Client: The target is an ABC transporter ATP-binding protein from Gammaproteobacteria: MKKIINHTLLMFLLFVSKSSFAADTYISGKLVDITSVQQGLLIRIEGYQVPTTCPNPHNWGWMLIPEENKTMISVALAMWTQGKTNATIYTSGTKSGFCQVEQYDPHH

The starting binder is a nanobody: QVKLEESGGGLVQAGGSLRLSCAASGSVSDILRVGWFRQAPGKEREFVADIRWSSGRAYYADSVKGRFTIYRDNYKNTVYLQMNSLKPEDTAVYYCNALLSNSLKLYWGQGTQVTVSS

In silico complex, binder last:
């Protein structure tokens, strides 16, 4: 009886852990790398993770602020040059094969 | 338009060292970054290290800091991963990858096996 209950509970826990958890469209962290390309600004945070709703192509951690989002790029660069690189990054979909940044929200 | 060939993998005892090579050919002037990634059986592929092609500035995953060094020879289109103080947990297939600046296309090598015996 106890063994059966334990195995059933363990199977249920594994099932629940594999069930879709509400995926986050954001991630918070310290910006550690940027590079400017024709398509916009590629950024990544310490730990090289992306929001769970977003693909992490090749597990490299790149996210793209599209070049048309000039205000967001300007905010990211301004904070970068000041060394104030903690932020929450919101994403929606992909662009050029990378997680597309929807909002760059600096904080400390 | 970039081809990558890894080499230097093999069997080594714990505490030993290996140097991996990633030789790039083709449109190498377009390379922005070269990275090393590894995948152990039954695990997700994980980032190990990468390097800015132009400047040689390197970035490391926490699990390898102080043990691994990524670098590029000034006269070669080759990126190296020097792996020291190897542990059984470093056993994996190691892949190099190149990110191209103009297209944002990613190119993978074929992988090289590293096996660290205890």
């Amino acid at each position: 009886m106890k063994k059966i209950i334990n195995h059933t509970l363990l199977m249920f826990l594994l099932f629940v852990s594999k069930s879709s958890f509400a995926a986050d469209t954001y991630i918070s962290g310290k910006l550690v790398d940027i590079t400017s390309v024709q398509q916009g600004l590629l950024i990544r945070i310490e730990g090289y993770q992306v929001p769970t709703t977003c693909p992490n192509p090749h597990n490299w951690g790149w996210m793209l602020i599209p070049e048309e989002n000039k205000t967001m790029i300007s905010v990211a660069l301004a904070m970068w040059t000041q060394g104030k690189t903690n932020a929450t990054i919101y994403t929606s979909g992909t662009k050029s094969g990378f997680c597309q940044v929807e909002q760059y929200d600096p904080h400390h | 338009q970039v081809k990558l060939e890894e080499s230097g993998g093999g069997l080594v005892q714990a505490g030993g060292s290996l140097r991996l090579s990633c030789a790039a050919s083709g449109s190498v002037s377009d390379i922005l970054r070269v990275g090393w990634f590894r995948q152990a059986p039954g695990k997700e592929r994980e980032f190990v290290a990468d390097i800015r092609w132009s400047s040689g500035r390197a970035y490391y995953a926490d699990s390898v800091k102080g043990r691994f060094t990524i670098y590029r020879d000034n006269y070669k289109n080759t990126v190296y991963l020097q792996m020291n103080s190897l542990k059984p947990e470093d056993t994996a297939v190691y892949y190099c990858n190149a990110l191209l600046s103009n297209s944002l296309k990613l190119y993978w090598g074929q992988g090289t096996q590293v096996t660290v015996s205890s």

What is the site like?

Consultant: The target offers aromatic W60, W62 and Y48, a greasy patch at V37 and F98, charged D33 and R44, and loop residues Q38 and Q39. The nanobody's F37 and F47 lie against W60, its R33 and R52 form salt bridges with D33, and its D50 pairs with R44. Numbering is sequential along each chain, not an antibody scheme. All structures and binding effects here are computed, not measured.

Client: What does S101K+L104A do in CDR3?

Consultant: Predicted affinity is higher, so this mutant becomes the parent for further substitutions. K101 gains a backbone-to-backbone hydrogen bond with target Q38, while the smaller A104 keeps target F98 but gives up V37 and Q39. The loop may settle better, though neither substitution is isolated.

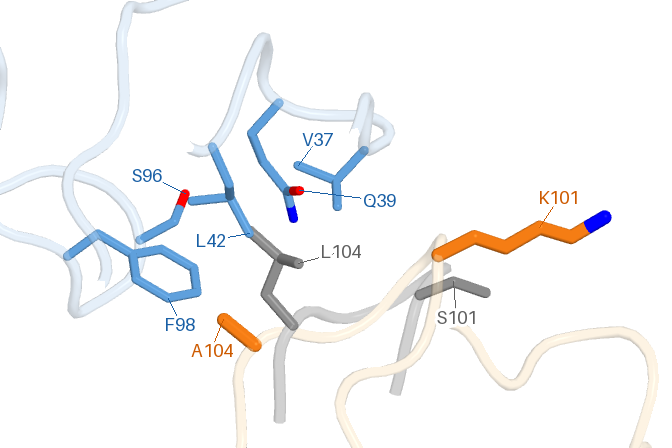
S101K+L104A, with old side chains gray, new ones orange, and target residues including V37, Q39 and F98 blue. The close-ups each come from a single predicted structure, whose polar contacts are dashed; the text follows the consensus of the predictions, so the two can differ.

Client: And L32V+L106I?

Consultant: Predicted binding is improved, making this the parent. In CDR1, the binder's V32 only grazes target T35, while I106 rests on target W60 as leucine did. The backbone bond to target Q38 passes from binder K101 to N102, and binder N97 meets W60, suggesting a subtle repacking.

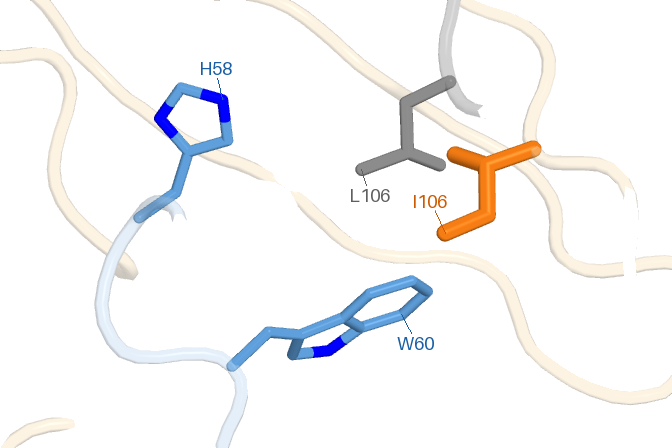
L106I beside target H58 and W60.

Client: What about R57Y+N97I+L99P?

Consultant: It is far inferior by the score, with no reliable placement on the target. In the parent, N97 and L99 both lie against target W60. Proline may distort CDR3 there, but the other substitutions could share the blame.

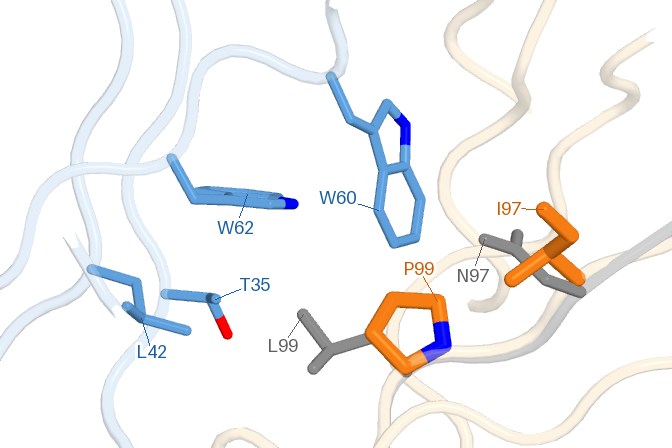
N97I+L99P laid onto the parent's pose, near target L42, W60 and W62.

Client: How does R52D+L99F+K101N fare?

Consultant: Predicted affinity is much lower, and the binding geometry is uncertain. R52D puts an acid where arginine paired with target D33, which could cause repulsion. Phenylalanine might also crowd the space L99 fills against target L42, W60 and W62.

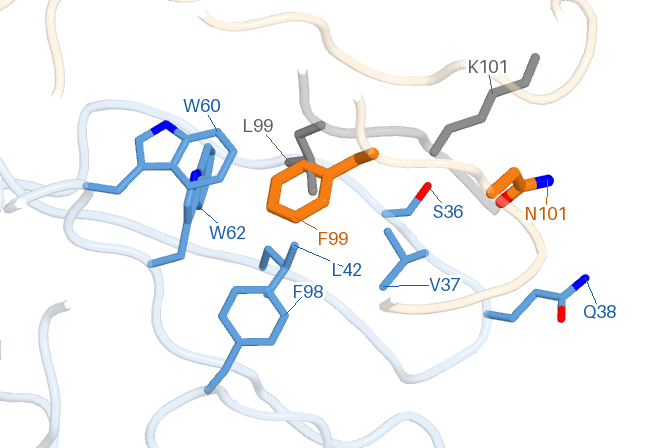
L99F+K101N with target Q38, L42, W60 and W62.

Client: What happens with N102M+A104L?

Consultant: Predicted binding is essentially unchanged, so the parent stays. M102 lies against target Q38, trading a backbone bond there for one to Q39. L104 adds contact with Q39, but binder D50 loses its hydrogen bond to target Y48, so gains and losses may cancel.

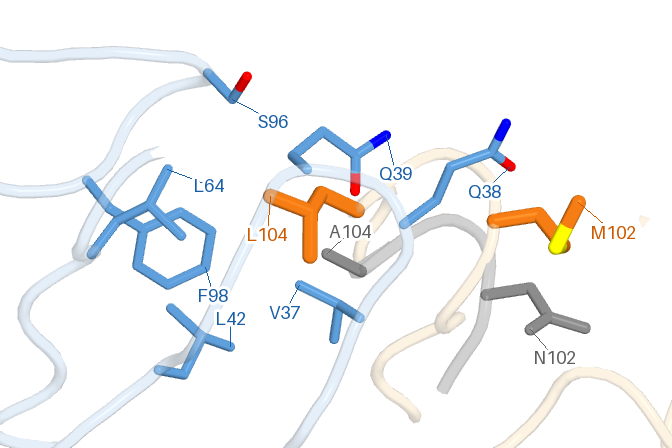
N102M+A104L with target V37, Q38, Q39 and F98.

Client: And R33I+N102S?

Consultant: It scores about level with the parent and is not kept. I33 retains target W62 but loses the salt bridge to D33, while S102 makes a backbone bond with target Q39. Binder Y59 now hydrogen-bonds to D33, and R52 is still present, which may cushion the loss.

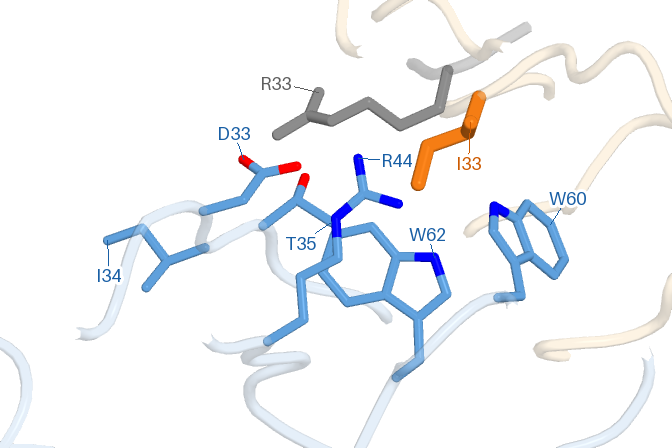
R33I near target D33, I34 and W62.

Client: What of L100Y+S103Y?

Consultant: This pair is expected to reduce affinity sharply. Y100, like leucine, only brushes target V37. Y103 leans on target Q39 and S96 but loses the backbone bond to Q39. Binder R45 also loses its bond to target H58, so the bulky rings may disturb the wider fit.

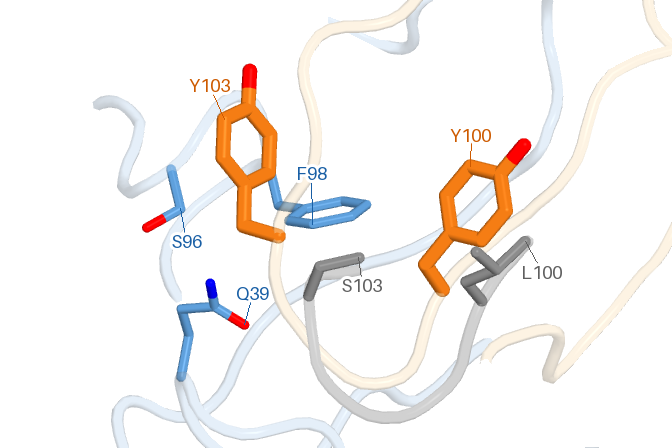
L100Y+S103Y with target Q39, S96 and F98.

Client: How about V32L+S103T+A104L?

Consultant: Predicted binding is greatly reduced. The restored leucines make more contact, with target T35 and Q39, but T103 loses the backbone bond to Q39, and binder R33 loses its bond to the target's I34 backbone. Extra packing apparently fails to compensate.

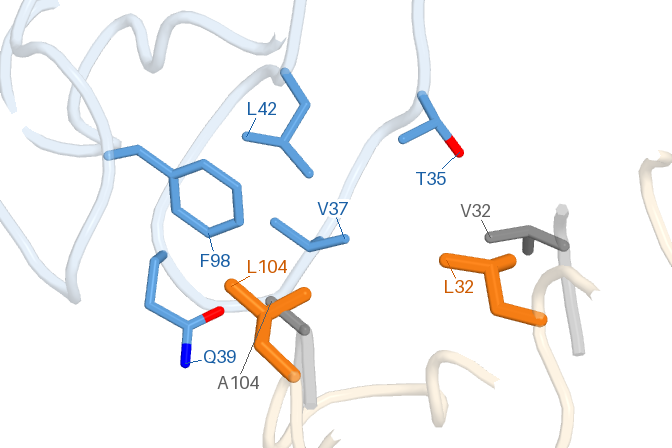
V32L+A104L with target T35, V37, Q39 and F98.

Client: What does Y59M+S103T give?

Consultant: There is little change in predicted affinity, and the parent stands. In CDR2, M59 gives up a hydrogen bond to the target's G47 backbone but lies against its V32 and Y48. T103 keeps the bond to target Q39 here, so threonine need not break it.

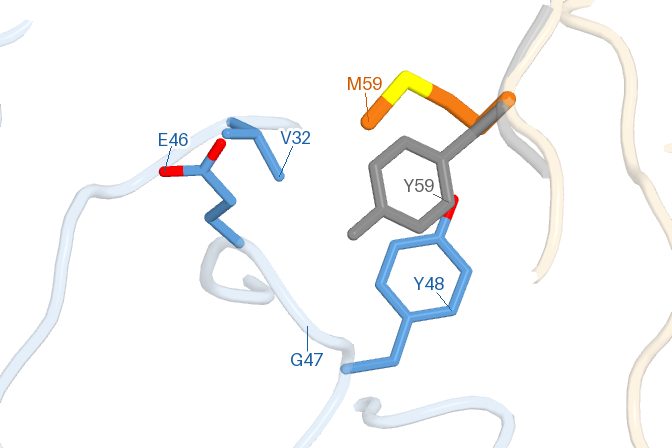
Y59M near target V32, G47 and Y48.

Client: And R52N+K101R+N102M?

Consultant: This mutant is superior by the score and becomes the parent. R101 takes over the backbone bond with target Q38, while M102 lies along Q38 and makes a backbone bond to Q39. N52 loses the salt bridge to target D33, but binder R33 gains a hydrogen bond to target T35. Better anchoring of CDR1 and CDR3 may outweigh that loss, though no single substitution can be credited.

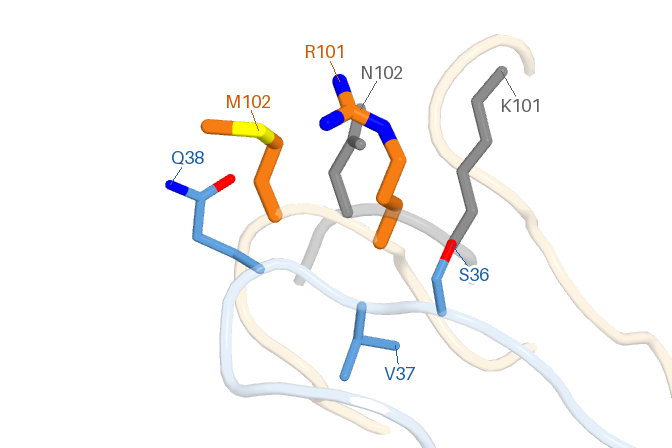
K101R+N102M beside target S36, V37 and Q38.

Client: What about R33H+L100V+R101W?

Consultant: Predicted affinity is far lower. W101 preserves the backbone bond with target Q38, and V100 stays peripheral. H33 touches target T35, W60 and W62 but loses the D33 salt bridge and the hydrogen bonds to I34 and T35. That seems the likeliest cost, even though binder R57 picks up D33.

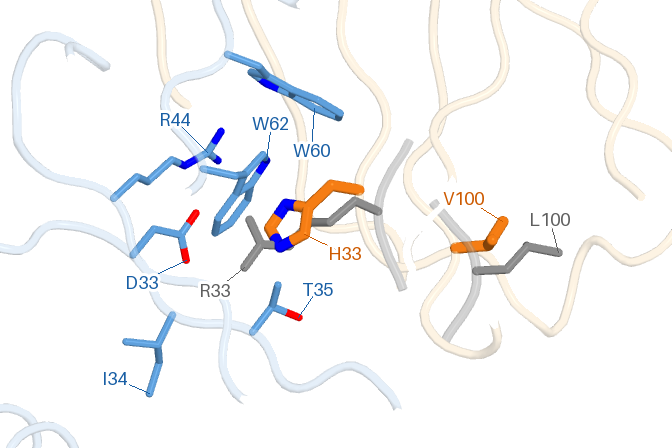
R33H+L100V with target D33, T35, W60 and W62.

Client: How does R57I+L100M+A104Q do?

Consultant: By the score it is much inferior, and no dependable complex emerges. The parent's R57 and L100 hardly engage the target, so their contacts explain little. Polar glutamine may be a poor replacement for alanine against target V37.

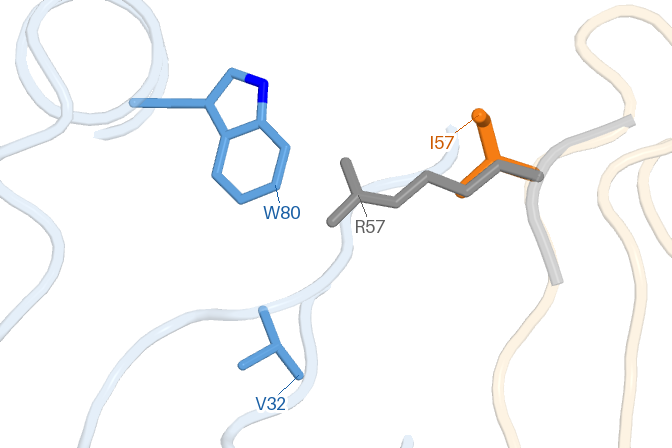
R57I laid onto the parent's pose, with target V32 and W80.

Client: And M102Y+A104Q?

Consultant: Predicted binding is strongly reduced. Y102 loses the close fit against target Q38 and the backbone bond to Q39, while Q104 leaves target V37 and merely skims S96. This stretch of CDR3 seems to loosen its hold.

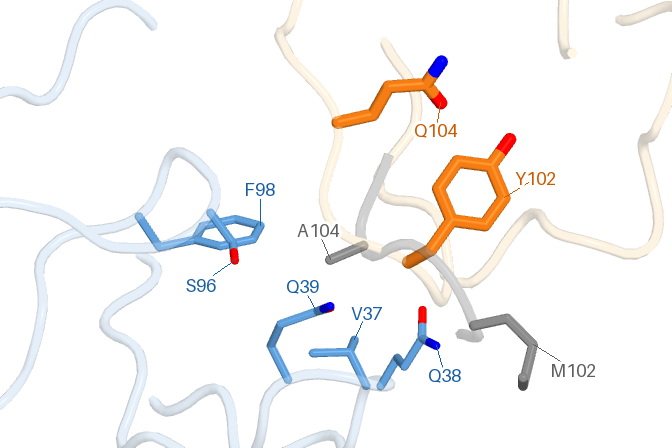
M102Y+A104Q with target V37, Q38, Q39 and S96.

Client: What comes of Y59L+R101K?

Consultant: Affinity is expected to stay about the same, so the parent is retained. L59 trades a hydrogen bond to target D33 for contact with the target's V32 and Y48, and binder R57 forms a salt bridge with D33. K101 keeps the bond to target Q38, as suits an interaction made through the backbone.

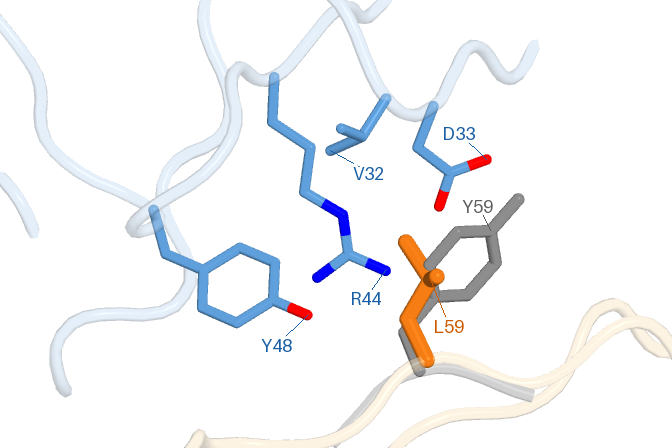
Y59L among target V32, D33, R44 and Y48.

Client: What about D50Q+R101Y?

Consultant: A large drop in affinity is predicted, with no trustworthy pose. The parent's D50 pairs with target R44 and hydrogen-bonds to W60. Neutral glutamine cannot keep that salt bridge, which may matter more than easing repulsion from target D33. The tyrosine could also contribute.

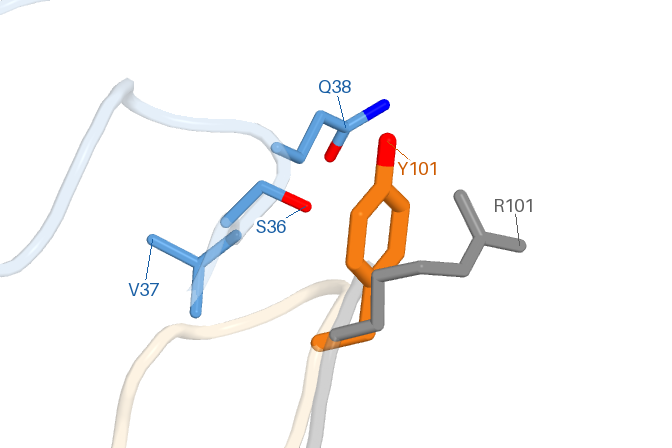
R101Y beside target S36, V37 and Q38.

Client: And R33S+L99I?

Consultant: This mutant scores far below the parent and cannot be placed with confidence. Serine is uncharged and probably too short to replace arginine's bonds to target D33, I34 and T35. Binder L99 makes only glancing contacts in this parent, so isoleucine's role is unclear.

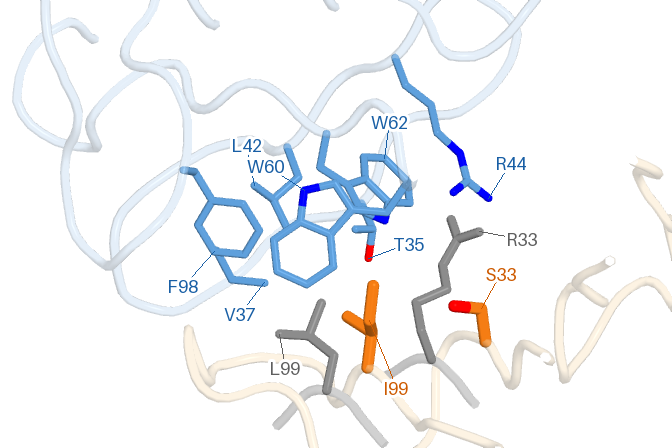
R33S+L99I with target T35, L42, W60 and W62.

Client: How does R33F+A104L compare?

Consultant: Predicted affinity is much lower. F33 lies against target D33, W60 and W62, and L104 extends from target V37 to Q39 and F98. Arginine's salt bridge and hydrogen bonds are gone, however, and added hydrophobic contact appears not to replace them.

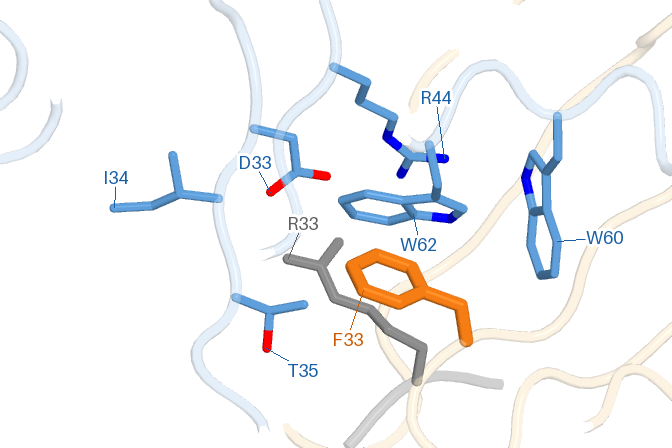
R33F near target D33, W60 and W62.

Client: What does R33S+R57Y do?

Consultant: It is expected to reduce affinity greatly. S33 hydrogen-bonds to target W62 instead of holding D33, I34 and T35, while Y57 newly meets the target's V32, D33 and Y48. The nanobody shifts its pose, perhaps because the arginine anchor is missing.

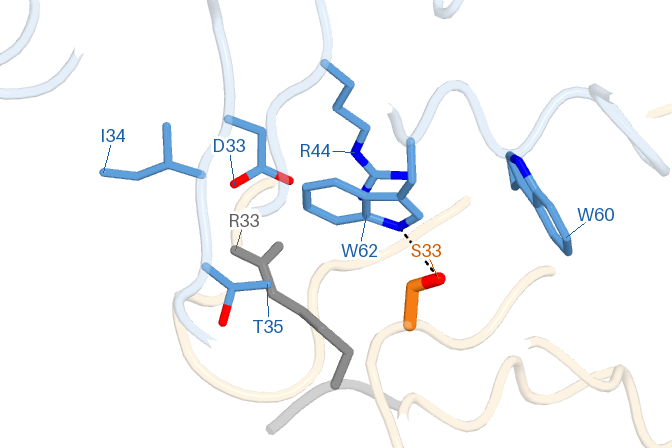
R33S with target D33, I34, T35 and W62.

Client: Which design is best overall?

Consultant: The mutant carrying L32V+R52N+S101R+N102M+L104A+L106I relative to the start. Its predicted affinity is far higher than the starting nanobody's, and its interface is modelled with confidence. Its sequence is: QVKLEESGGGLVQAGGSLRLSCAASGSVSDIVRVGWFRQAPGKEREFVADINWSSGRAYYADSVKGRFTIYRDNYKNTVYLQMNSLKPEDTAVYYCNALLRMSAKIYWGQGTQVTVSS

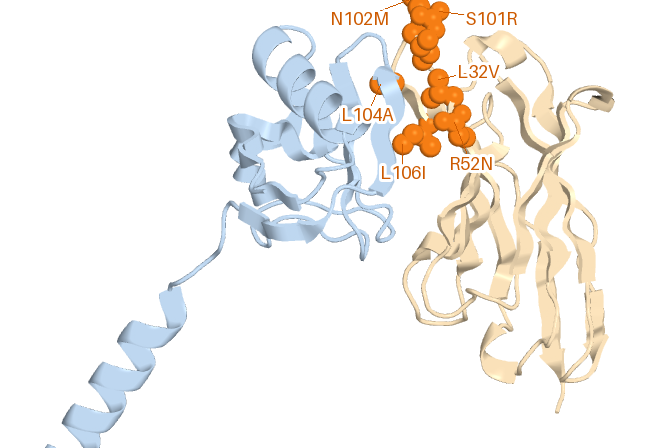
The final complex, with the target pale blue, the binder pale orange, and side chains that differ from the start as orange spheres.

Client: So what does this target want from a binder?

Consultant: The predictions favor aromatic and aliphatic cover around target H58 and W60, supplied by binder F37, F47, I106 and W108. They also favor complementary charges: an acid at binder position 50 for target R44, and arginine at 33 for target D33, I34 and T35. Replacing that arginine is tolerated only in the isoleucine mutant that still has R52.

In CDR3, they favor backbone bonds to target Q38 and Q39, with arginine or lysine at 101 and methionine at 102. Alanine at 104 suffices against target V37, and binder position 59 accepts tyrosine, methionine or leucine.

The combinations to avoid include those with proline at 99, glutamine at 50 or 104, aspartate at 52, or tyrosine at positions 100 to 103. Each of these comes with other substitutions, so its individual cost remains an inference.